# Mutating a nanobody against a Frateuria YciI family protein

The starting design was a nanobody modelled against a helical face and an adjoining strand of a YciI family protein from Frateuria. Every structure and binding effect described here was computed rather than measured.

Target sequence: MSDPGLPHVLVVYEPAEGYPRGTPAQVAEALAAMPAMALHMARLGEAAARGDVLLGGPVSAIGDGLPRGGMVVFRGREAADVVAFVEDDPVVREGIERARVYRFAPAPGMHGSVDAS

Starting nanobody: DVQLVESGGGLVQAGGSLRVSCAASGRTSGLKIMGWFRQAPGKEREFVAAIGLRVIITYYADSVKGRFTISRDSAKNTVYLQMNSLKPEDTAVYYCAADIRVDEIDDGLEVTAKYWGQGTQVTVSS

Numbering is sequential along each chain, not by an antibody scheme. The binder's CDR2 gathered around the target's helical E87 and reached the strand at R98 to V101. CDR1 lay along the helices, while CDR3 approached target E78, A80, D81 and R103. Each candidate was made from, and compared with, the best design so far, called the parent.

## Candidate 1: L53Y, Y59V, V102M, E104Q

With these four mutations, the binder was expected to bind far less tightly. In the parent, L53 made a backbone hydrogen bond to target E87, E104 formed a salt bridge with target R103, and Y59 and V102 only grazed the surface. Neutral glutamine cannot keep that charge pairing, but the variant had no reliable placement and no mutation could be singled out.

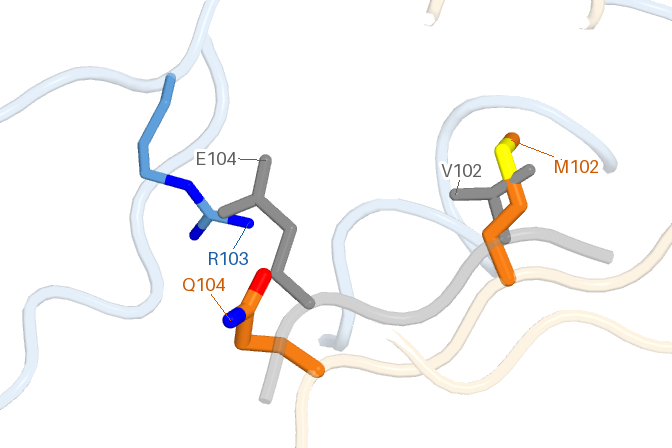
E104Q and V102M near target R103, laid onto the parent's pose, with old side chains gray, new ones orange and target residues blue. The close-ups each come from a single predicted structure, whose polar contacts are dashed; the description keeps to bonds found in a majority of the models.

## Candidate 2: I33W

For the I33W variant, we expected much weaker binding than the parent's. I33, in CDR1, had rested against target V83, and with tryptophan no dependable pose emerged. The bulky ring probably lacked room beside the helix.

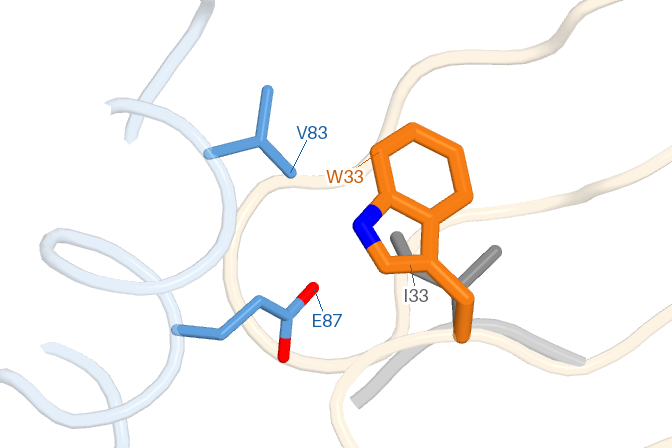
I33W laid onto the parent's pose, with target V83 and E87.

## Candidate 3: I57W

In predicted binding, I57W left the binder about on par with the parent. I57, in CDR2, had touched target V83, and tryptophan extended this nonpolar contact to target A80 and V101. Neighbouring contacts shifted both ways: binder I33 gained target A80, for example, while binder R101 lost it. The ring fitted without an evident net benefit and was not kept.

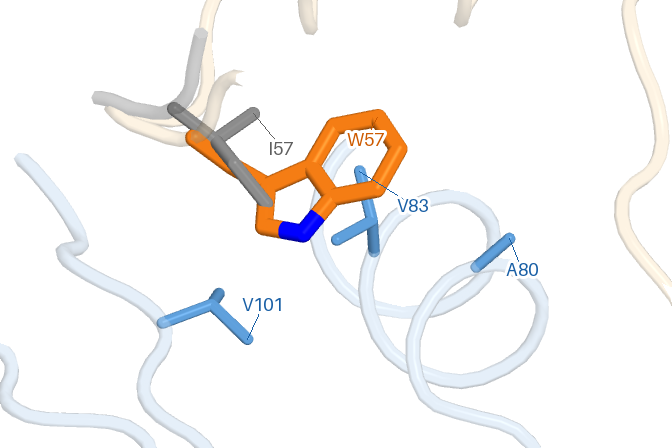
I57W with target A80, V83 and V101.

## Candidate 4: K32R, G52R, I56E, D107G

Together, these mutations made the binder a worse predicted partner, with no trustworthy pose. K32 had formed a salt bridge with target D88, G52 had skimmed target E87, and I56 had lain along the target strand; D107 had no lasting contact. Arginine may have crowded the space at glycine, or glutamate may have replaced useful nonpolar surface, but the effects could not be separated.

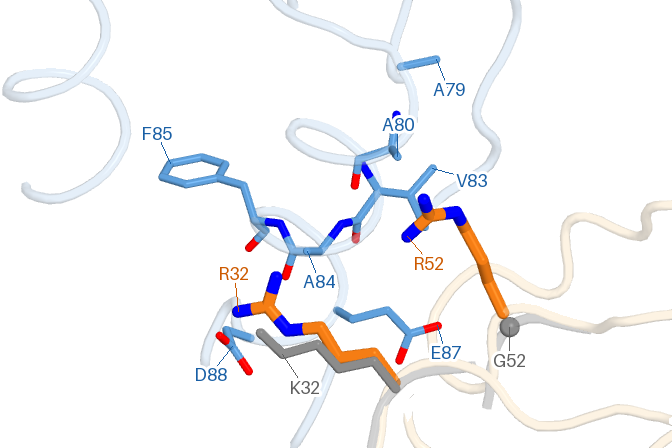
K32R and G52R laid onto the parent's pose, with target residues including V83, A84, E87 and D88.

## Candidate 5: S29E, I33V, G52N, I56W

In this model, the four mutations appeared to leave the binder far worse at binding. They touched S29, with its backbone hydrogen bond to target R93, I33 against target V83, and G52 and I56 in CDR2. Three of the four side chains grew, which might have hindered a close approach. The pose was too uncertain to confirm this.

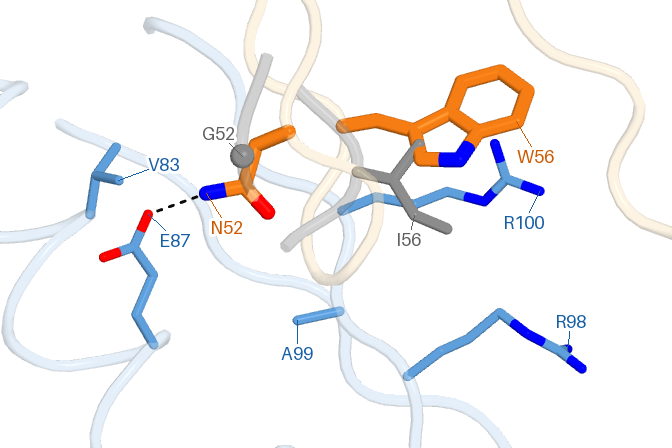
I56W and G52N with target V83, E87, R98, A99 and R100.

## Candidate 6: R54S

With R54S, the binder was expected to bind far less tightly. R54, in CDR2, had held target E87 through a salt bridge and backbone hydrogen bonds, and had leaned against target V92 and R93. Serine removed a positive charge from beside R93, but is too short and uncharged to replace the rest. No reliable pose remained, suggesting that this arginine was an anchor.

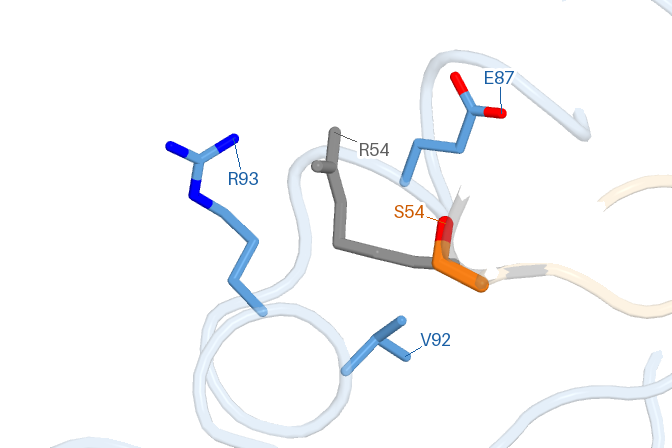
R54S with target E87, V92 and R93.

## Candidate 7: K32H

For the K32H variant, we expected stronger binding than the parent's. Lysine had lain against target A84 and E87 and formed a salt bridge with D88. Histidine kept the first two contacts and traded the bridge for a hydrogen bond and close contact with D88. Its compact ring may suit the helix surface better than a flexible lysine, whose exposed salt bridge competes with water. This candidate became the parent.

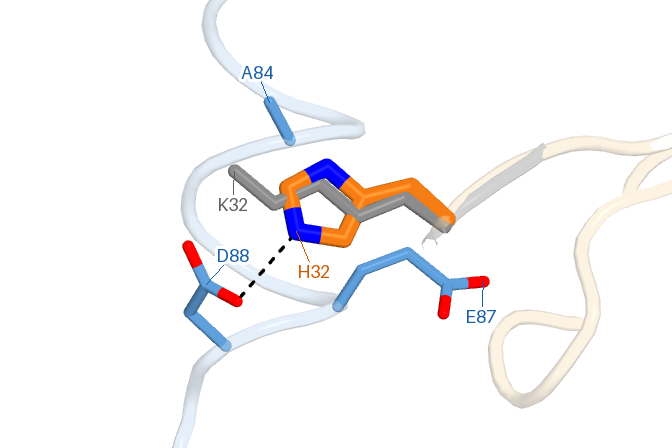
K32H with target A84, E87 and D88.

## Candidate 8: G52P, I56R, Y59S, V102G

In predicted binding, this set made the binder far inferior to the parent, and it could not be placed reliably. Proline would restrict the backbone next to target E87, and arginine would put a positive charge where I56 met target R98 and R100. Y59S and V102G trimmed marginal contacts with target V83 and A80. Any of these could have contributed.

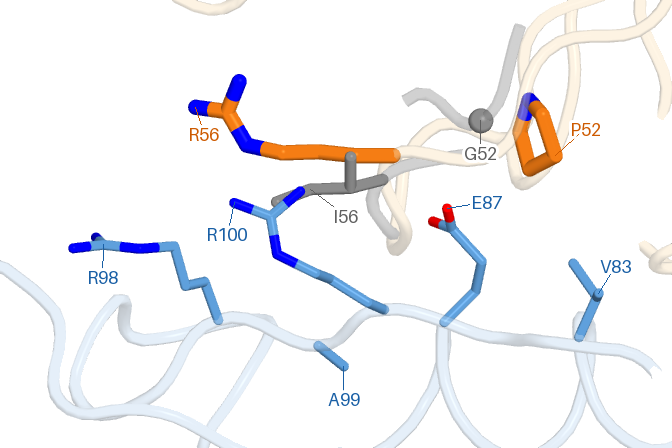
I56R and G52P laid onto the parent's pose, with target V83, E87, R98, A99 and R100.

## Candidate 9: G52E, R54L, I57L, V102Y

These mutations made predicted binding far worse and left no credible pose. Leucine could not reproduce R54's salt bridge with target E87, and G52E put an acid near that same glutamate. Both were plausible liabilities, though neither was separated from the changes at I57 and V102, beside target V83 and A80.

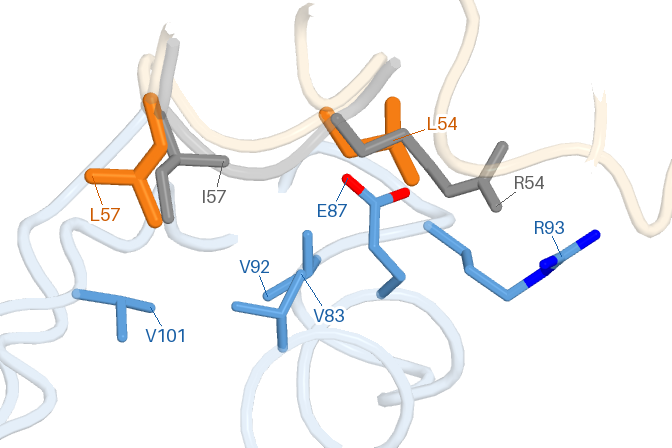
R54L and I57L laid onto the parent's pose, with target V83, E87, V92, R93 and V101.

## Candidate 10: H32Q, V55F, I57E, R101E

In this model, the combination appeared to leave the binder much worse at binding, with its position unresolved. It removed the histidine ring at target D88, enlarged V55 between target V86, E87 and V101, and put a charge beside nonpolar target V83. R101E also turned the salt-bridge partner of target D81 into a like charge. No single cause could be assigned.

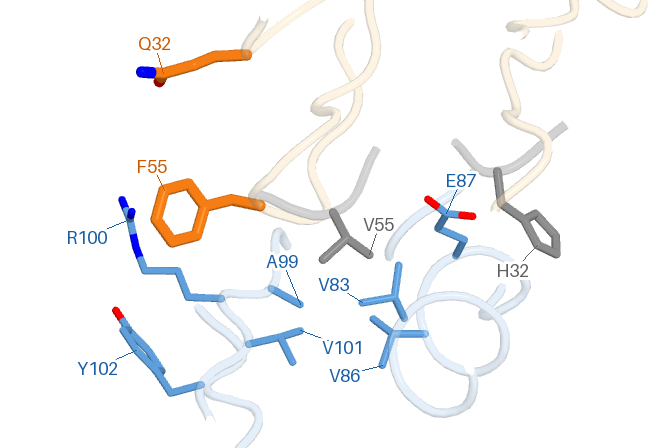
V55F and H32Q with target residues including V83, V86, E87 and V101.

## Candidate 11: D106E

With D106E, the binder was expected to bind about as tightly as before. Neither acid at this CDR3 position made lasting contact with the target, so the extra methylene presumably had little to act on. The parent was retained.

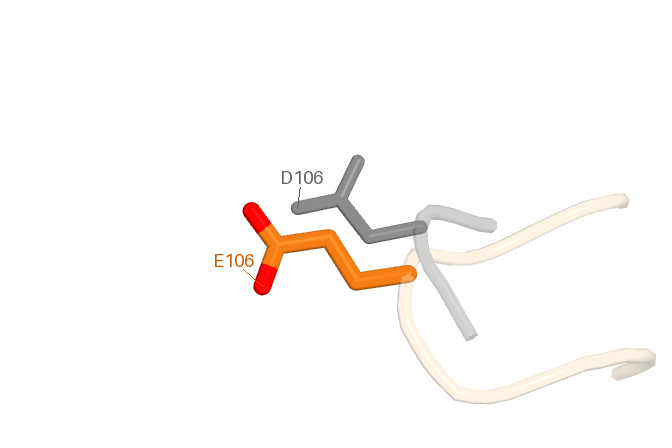
D106E, with no target residue close enough to be drawn.

## Candidate 12: I56W

For the I56W variant, we expected weaker binding than the parent's. Tryptophan kept the backbone hydrogen bond with target A99 and the contacts with R98 and R100, but no longer nestled against A99. The smaller, branched isoleucine seemed to fit this strand better.

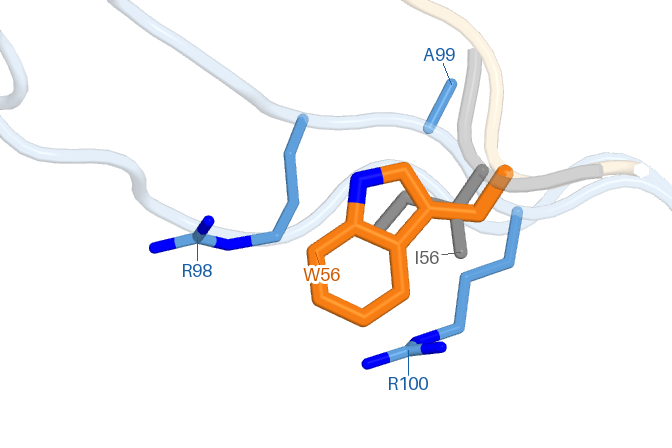
I56W with target R98, A99 and R100.

## Candidate 13: L53Q

In predicted binding, L53Q made the binder inferior to the parent. Leucine's backbone hydrogen bond to target E87 gave way to a glancing contact. R54 gained contact with target V92 but lost its bond to the backbone of E87, while I56 and I57 slipped from target A99 and V83. Leucine therefore probably helped position the whole loop.

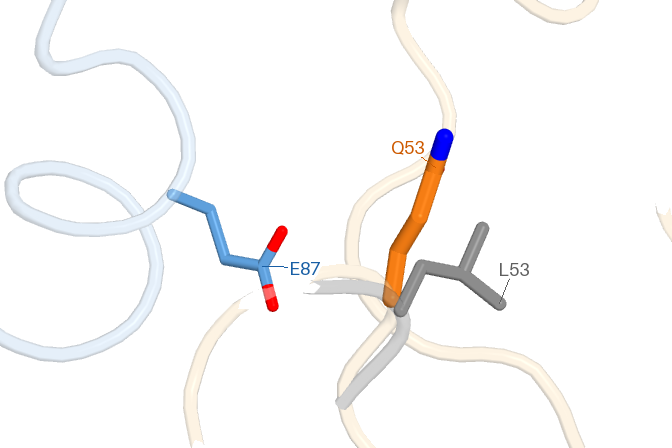
L53Q with target E87.

## Candidate 14: R54N, I56D, V102I, D103R

Together, these mutations made predicted binding far worse, and no dependable pose was found. R54N removed the charge paired with target E87, and I56D put a short acid in place of a nonpolar strand contact. V102I altered a marginal contact. D103R might have relieved repulsion from target E78, but its own effect could not be read.

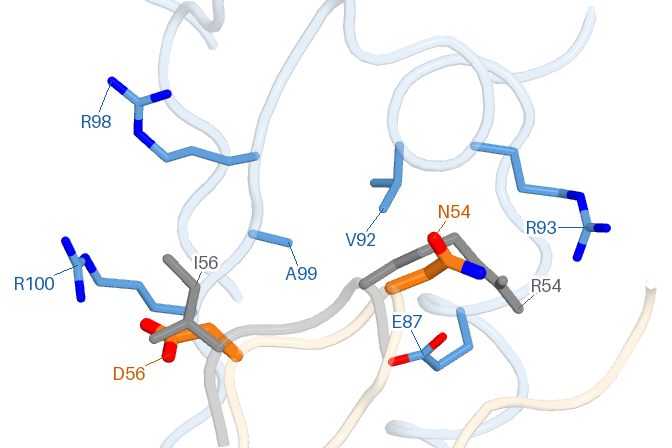
R54N and I56D laid onto the parent's pose, with target E87, V92, R93, R98, A99 and R100.

## Candidate 15: V55A

In this model, V55A appeared to leave the binder far worse at binding. Valine had sat against target V86, E87 and V101, spanning helix and strand, with a backbone hydrogen bond to E87. Without its two methyl groups, the binder had no reliable placement, probably because alanine underfilled this largely nonpolar spot.

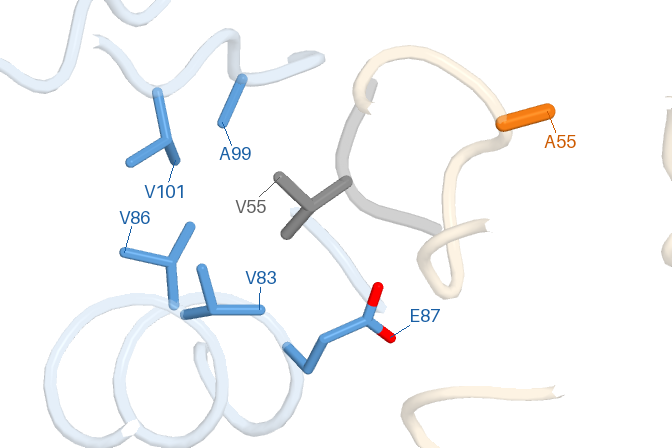
V55A laid onto the parent's pose, with target V83, V86, E87, A99 and V101.

## Candidate 16: I33V, D99G, D103N, D106E

With these four mutations, the binder was expected to bind far more tightly. D103, in CDR3, had sat near the like charge of target E78. Asparagine instead lay against E78 and hydrogen-bonded to it and to the backbone of target A79 and A80. V33 only brushed target V83, which I57 also left, and positions 99 and 106 made no lasting contact before or after.

Replacing repulsion with hydrogen bonds was the most visible explanation, but D103N was never tested alone. D106E had been neutral by itself, and I33V had also appeared in the much poorer candidate 5. All four were carried forward.

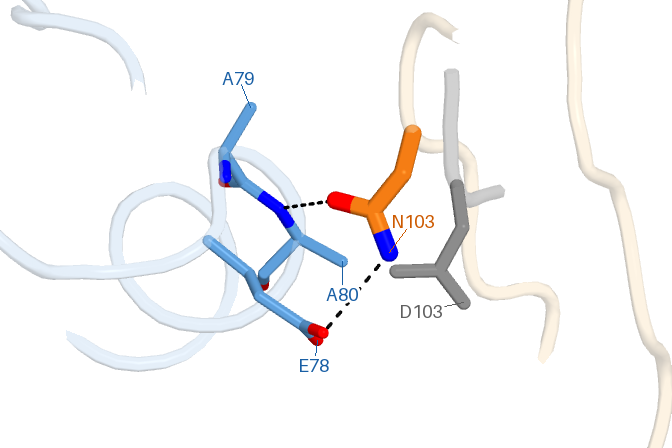
D103N with target E78, A79 and A80.

## The resulting design

Candidate 16 was the best overall, carrying K32H, I33V, D99G, D103N and D106E. Its predicted binding was far better than the starting design's, although the modelled interface was only moderately certain.

Final nanobody: DVQLVESGGGLVQAGGSLRVSCAASGRTSGLHVMGWFRQAPGKEREFVAAIGLRVIITYYADSVKGRFTISRDSAKNTVYLQMNSLKPEDTAVYYCAAGIRVNEIEDGLEVTAKYWGQGTQVTVSS

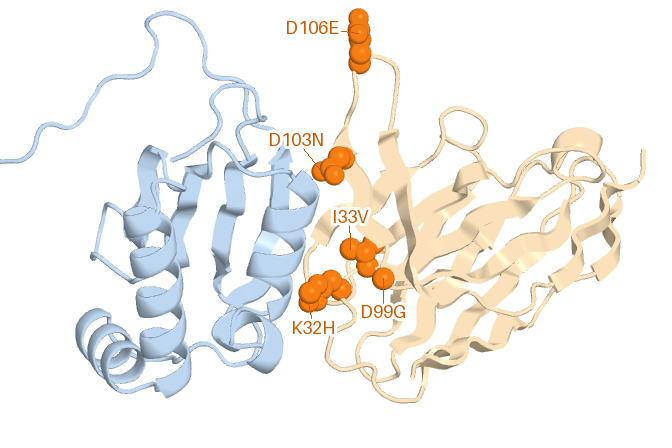
The final complex, with the target pale blue, the binder pale orange and the side chains that differ from the start as orange spheres.

## What the target wants from a binder

The predictions favored an intact CDR2 around target E87: leucine at 53, a long, positive arginine at 54, valine filling the nonpolar spot at 55, and isoleucine at 56 along the strand. In CDR1, they preferred histidine to lysine at 32, opposite target D88. In CDR3, the best model had neutral, hydrogen-bonding N103 beside target E78, with R101 pairing with target E78 and D81, and E104 with target R103.

They argued against shrinking 54 or 55, putting polar glutamine at 53, or placing tryptophan at 33 or 56, although 57 tolerated it. An acid facing target E78 also looked worth avoiding. Every replacement of G52 fared poorly, but always alongside other mutations, so keeping that glycine remained a precaution.